# Fitting a minibinder to a MaoC-like dehydratase

This site on a MaoC-like dehydratase from Bacilli poses a double chemical problem: a strand edge offers backbone hydrogen bonds, while the helices beside it mix small, hydrophobic and charged residues. A 93-residue minibinder has to complement both surfaces. Nothing here comes from an experiment; structures and binding effects alike are a model's predictions.

Target sequence: MTGLKDLQVGESLEEITLPPVSRLDLIKYAGASGDYNPIHTIDEEAEKAGLPGIIAHGMWTMGNLAKLFTPYFEEGFIQDYSIRFKGMVFLNDVITLHAVLDEQGEEELNFSVRAANQDGRDVIKGSVVFCKRFITAAT

Starting binder, the first lead: MSVSLKAIPIGNISVFFEEEEGALLIFVNNLDEKVFEKLLEIVEELKDVKGIQIFVDKSKLTKEQVKKIKEKAKNVILFGHGKHSDDDDILIN

Here is the predicted structure of the unmutated complex.
Amino acid sequence: MTGLKDLQVGESLEEITLPPVSRLDLIKYAGASGDYNPIHTIDEEAEKAGLPGIIAHGMWTMGNLAKLFTPYFEEGFIQDYSIRFKGMVFLNDVITLHAVLDEQGEEELNFSVRAANQDGRDVIKGSVVFCKRFITAAT
Amino acid sequence: MSVSLKAIPIGNISVFFEEEEGALLIFVNNLDEKVFEKLLEIVEELKDVKGIQIFVDKSKLTKEQVKKIKEKAKNVILFGHGKHSDDDDILIN
């Protein structure tokens, strides 16, 4: 792996394509998160809420987006993590995660991030500030 | 809806609380034995909090370390690049 020091403005991190969203994934996330809103797991409840099918929790998608950066957690840390939920993630959707380096400061890398479904529609858009230096506790 | 988190980490672990969803996010950098033991202490102190999400390079965790996390928390979501177990990102006890 080439590390972040070789990345130029306008270049992307290696994109990640998640497996198709499964009902089991959504059930497990409901249990782990404690968010049991049935629109995430029960077809009839999503339909009653006006949805075409069950949807993933937004925080599940946000959590997966961070996978773009965890390979670099020995090089620095995420200083700012800001996202907007742009669309719903449905059962069987295939989500691809993207990060593009927009700007490079002395110690910060500013990324535009997004998650898109199989139709190329964004479900998340946002930004990440990655700081290349660890801040140690004051002595 | 949007989420905006800002970190000022002390050492290699940062803990964030996302207010709207009530989620607790823990970012783990430079994982080694010392950092892992600190992570376990934090997970133990927060074991009754639902929705603990741990962000880590999963290729740096051993099977024994994953087992210890599961023993300390009721439900943990473990996000990160790399495969460690037969199950994906979600650890349910």

## Round 1: N30S and F55D

What do N30S and F55D do? Predicted binding is weaker. In the lead, binder N30 forms a backbone hydrogen bond with target F73, and binder F55 covers target G63 and A66. The variant cannot be placed reliably, but burying aspartate against that uncharged patch is probably costly.

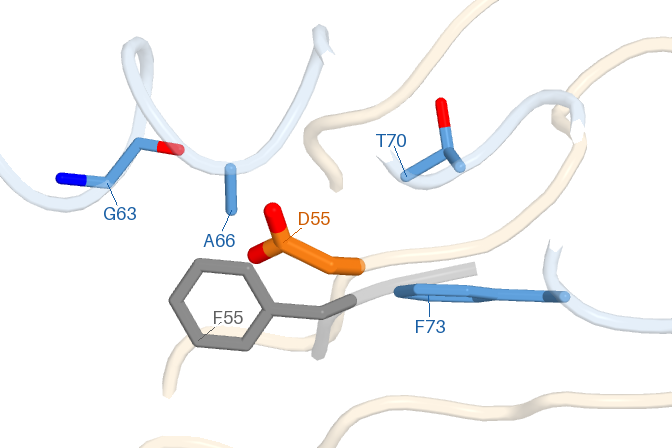
F55D near target G63, A66, T70 and F73, with the old side chain gray, the new one orange and target residues blue. Dashes in these pictures mark polar contacts in a single prediction; only those that persist from model to model count as bonds in the text.

## Round 2: A7T, I10G, F55L and D89K

How do A7T, I10G, F55L and D89K fare? Computed binding goes down sharply, leaving no dependable pose. Binder D89 normally pairs with target K67, so lysine may turn attraction into repulsion. The binder also loses its ring at 55, and glycine may loosen its first strand. No single cause is isolated.

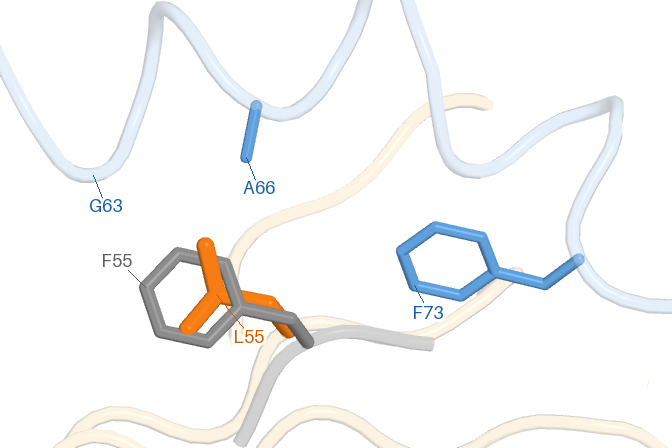
F55L beside target G63, A66 and F73.

## Round 3: V56S and D57H

What follows from V56S and D57H? The pair is predicted to diminish binding, so the starting design remains the current lead. Both original residues only graze the target around T70, and the variant's placement is uncertain, so contacts do not explain the loss.

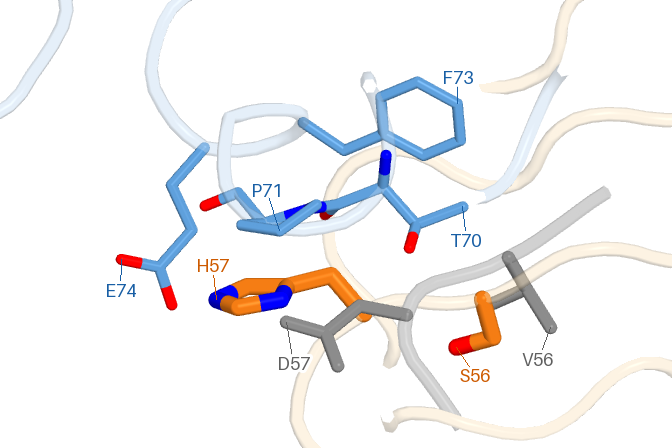
V56S and D57H near target T70, P71, F73 and E74.

## Round 4: A7G and A23F

What happens with A7G and A23F? Predicted binding is much stronger, and this becomes the current lead. Binder G7 keeps the backbone hydrogen bond to target Q79 without alanine's packing. Where binder A23 barely reaches target M59, F23 rests against both M59 and S33. The ring plausibly fills spare room, though either substitution could drive the gain.

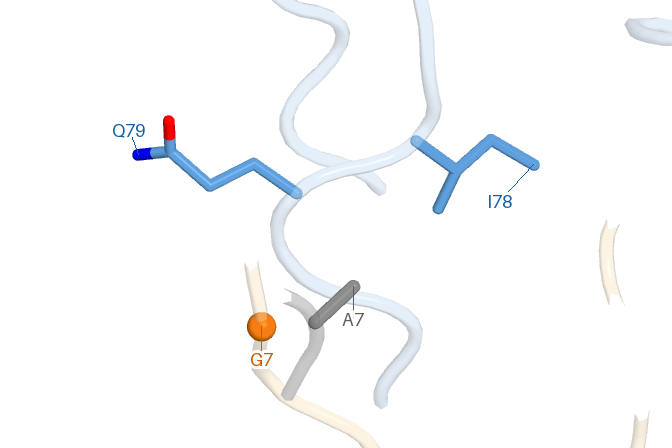
A7G beside target I78 and Q79.

## Round 5: V3N and D57I

How does the lead respond to V3N and D57I? Computed binding goes down steeply, with no trustworthy pose. Binder V3 lies against target I83 and F85, a nonpolar setting that probably suits asparagine poorly. Binder D57 makes only glancing contact, but its replacement may contribute.

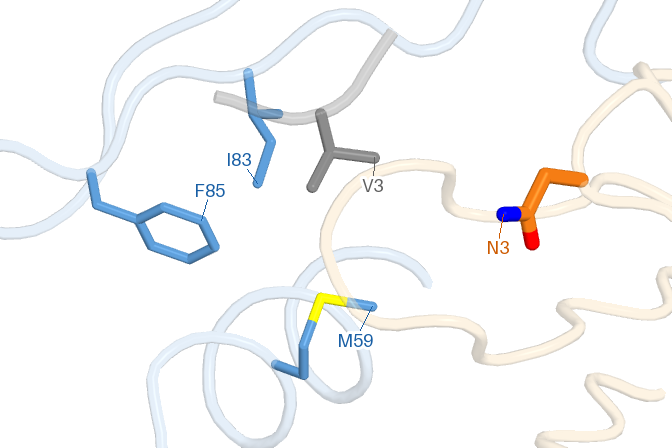
V3N, laid onto the earlier design's pose, near target M59, I83 and F85.

## Round 6: V3N and F79V

And if V3N comes with F79V? Predicted binding is again far weaker, and the placement unresolved. Binder F79 spans target Y29, G63 and N64, a reach valine is unlikely to match. With V3N also present, its share of the loss is unknown.

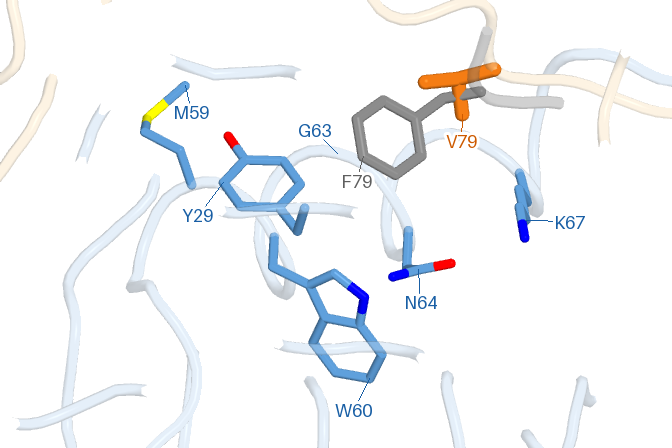
F79V among target Y29, W60, G63 and N64.

## Round 7: G7T, Q53I, N75A and H81F

What comes of G7T, Q53I, N75A and H81F? Together they are predicted to diminish binding greatly. Binder T7 adds a hydrogen bond to target I78's backbone, A75 still meets target A32, and F81 reaches target I16. Binder I53, however, cannot keep glutamine's hydrogen bond to target Y29, which also loses contact with binder F79. Those losses may outweigh the additions.

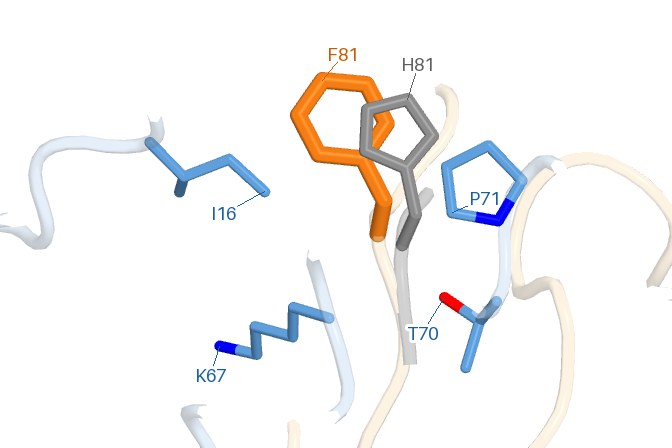
H81F near target I16, K67, T70 and P71.

## Round 8: G7S and F23A

Where do G7S and F23A take the design? Computed binding goes down. Binder S7 gains a hydrogen bond to target I78's backbone, while A23 gives up the ring's packing against target S33 and M59. This fits a useful role for F23 but does not separate it from G7.

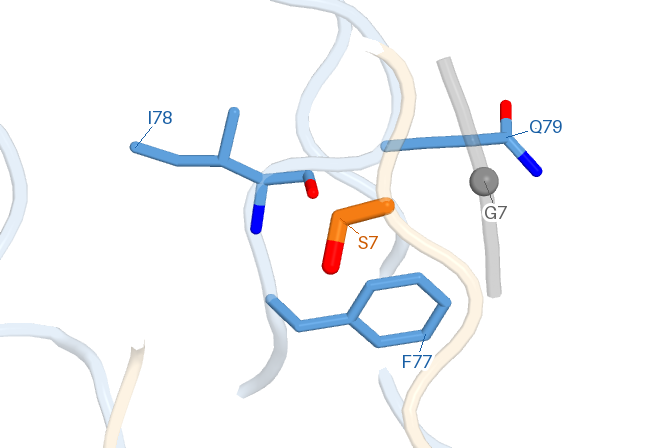
G7S beside target F77, I78 and Q79.

## Round 9: Q53H and I77V

What is the effect of Q53H and I77V? They are predicted to boost binding, and both join the current lead. Binder H53 preserves the hydrogen bond to target Y29 and also packs against it. The smaller binder V77 retains contact with target Y29, A32 and S33, and its neighbor V76 gains a backbone hydrogen bond to target A32, perhaps because the strand sits closer.

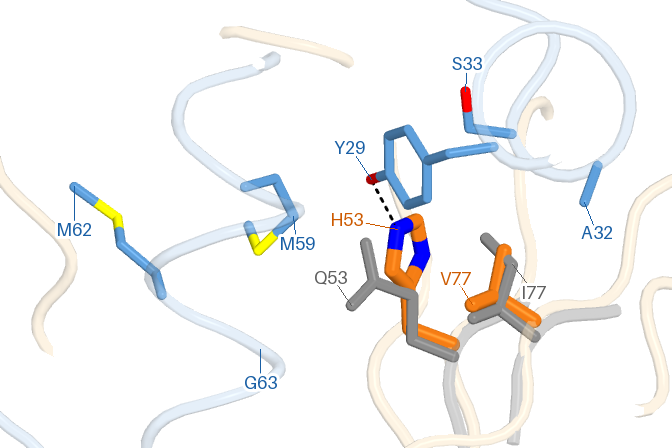
Q53H and I77V near target Y29, A32, S33 and M59.

## Round 10: P9R, G51L, F55H and L78I

How do P9R, G51L, F55H and L78I perform? Computed binding goes up, and all four are carried forward. Binder L51 presses against target S33, which glycine only skims. Binder H55 still covers target G63 and A66, suggesting that a flat ring suits these small residues. Binder R9 stays on target F77, despite the like charge of target R133 nearby, and binder I78 makes no lasting contact. Credit belongs to the set.

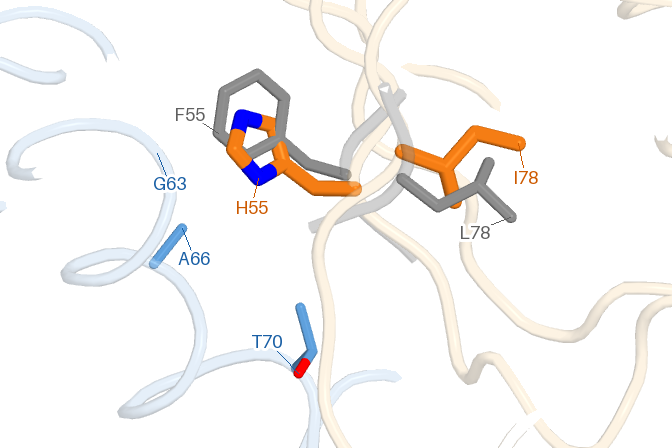
F55H and L78I, with target G63, A66 and T70.

## Round 11: R9Y, N12Y, N29W and N75T

What do R9Y, N12Y, N29W and N75T bring? Predicted binding is much weaker. The new rings all touch the target, but binder Y12 loses the hydrogen bond to target R133, and W29 loses those to the target backbone at F73 and G76. Binder T75 no longer packs against target S33. Added bulk seems a poor exchange for well-placed amides.

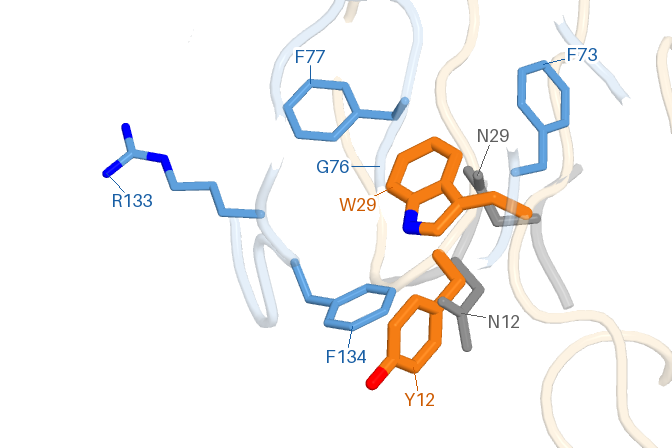
N29W and N12Y near target F73, G76, F77, R133 and F134.

## Round 12: L25F and D88W

Do L25F and D88W change anything? They are predicted to diminish binding. Binder F25 keeps target M62 but trades Y81 for M59, and binder G7 loses its backbone bond to target Q79, hinting that the larger ring disturbs strand pairing. Binder D88 brushes target K28, whereas W88 finds no stable partner.

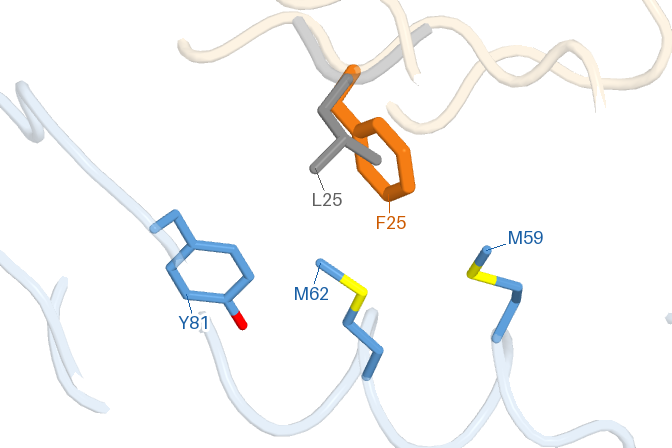
L25F among target M59, M62 and Y81.

## Round 13: V56M and H81F

What results from V56M and H81F? Computed binding goes down. Binder M56, like valine, hardly meets target T70. Binder H81 hydrogen-bonds to T70 through both backbone and side chain; F81 here loses both bonds and lies against target I16 and P71. The missing polar contacts are the likelier cause.

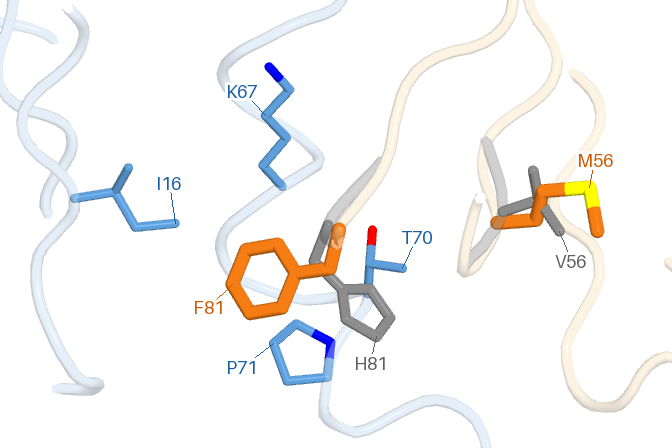
H81F and V56M near target I16, K67, T70 and P71.

## Round 14: V3L and N29L

How do V3L and N29L compare with the current lead? Predicted binding is weaker. Binder L3 keeps valine's contacts and adds packing against target I83. Binder L29 touches target F73 and F77 but cannot reproduce asparagine's hydrogen bonds to the target backbone, again suggesting that the amide matters.

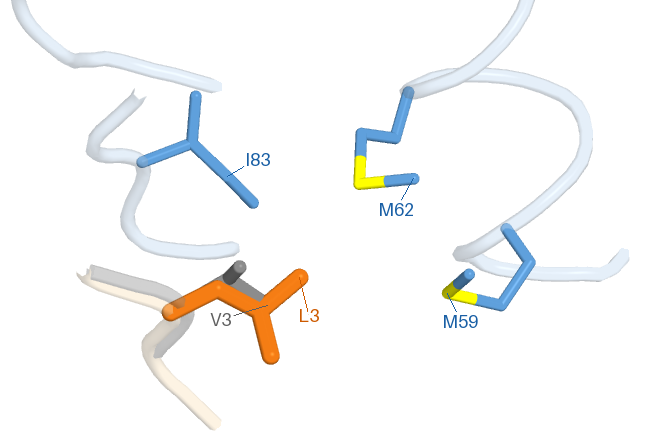
V3L beside target M59, M62 and I83.

## Round 15: H53I and D88G

What about H53I and D88G? Computed binding goes down markedly. Binder I53 loses the hydrogen bond to target Y29 and close packing with Y29 and M59. Binder G88 forfeits only a faint contact with target K28, so position 53 is the stronger suspect, consistent with round 7.

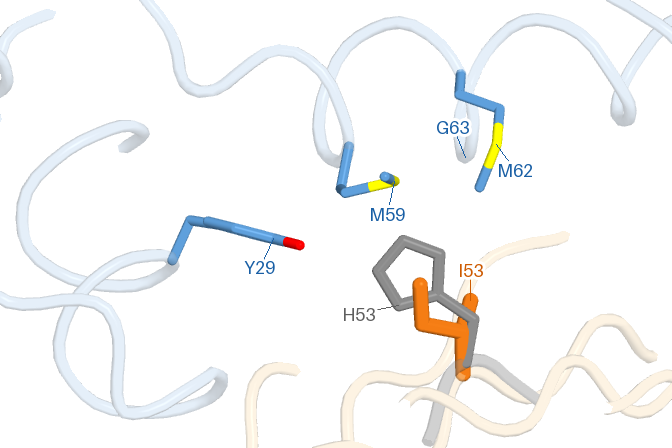
H53I near target Y29, M59, M62 and G63.

## Round 16: L5Y and F79S

How do L5Y and F79S turn out? They are predicted to diminish binding severely. Binder Y5 keeps the backbone bond to target Y81, but S79 abandons phenylalanine's packing across target Y29, W60, G63 and N64. The vacated space probably matters, although contacts also disappear at binder S2 and V3, near the new tyrosine.

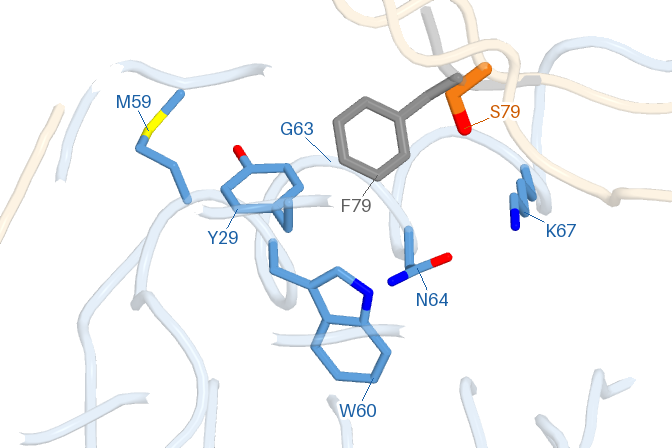
F79S among target Y29, W60, G63 and N64.

## The final design: A7G, P9R, A23F, G51L, Q53H, F55H, I77V and L78I

The lead from round 10 is the best overall, with a confidently modelled interface and much stronger predicted binding than the start.

Final sequence: MSVSLKGIRIGNISVFFEEEEGFLLIFVNNLDEKVFEKLLEIVEELKDVKLIHIHVDKSKLTKEQVKKIKEKAKNVVIFGHGKHSDDDDILIN

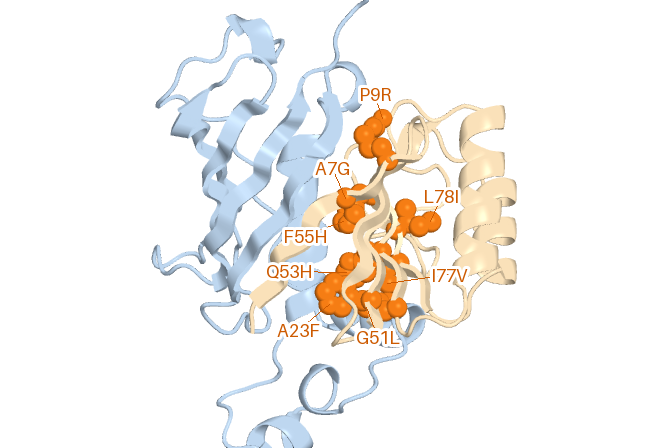
The final complex, with the target pale blue, the binder pale orange and side chains that differ from the start as orange spheres.

## What this target wants from a binder

Along the strand edge, the predictions favor backbone pairing of binder residues 1, 3, 5 and 7 with target F85, I83, Y81 and Q79, with valine at 3 and glycine at 7. Nearby, they favor leucine at binder 25 against target M62 and Y81.

Over the helices, they favor rings: binder F23 on target M59, H55 over target G63 and A66, and F79 across target Y29, W60, G63 and N64. Aliphatic side chains at binder 51 and 77 cover the area around target S33. Hydrogen-bonding side chains complete the fit: binder H53 to target Y29, H81 to target T70, and N29 to the target backbone at F73 and G76.

Because substitutions come in groups, each preference is an inference. The predictions disfavor designs that make binder 29, 53 or 81 hydrophobic, shrink F79, put asparagine at 3, remove the ring at 55 or reverse the charge at 89.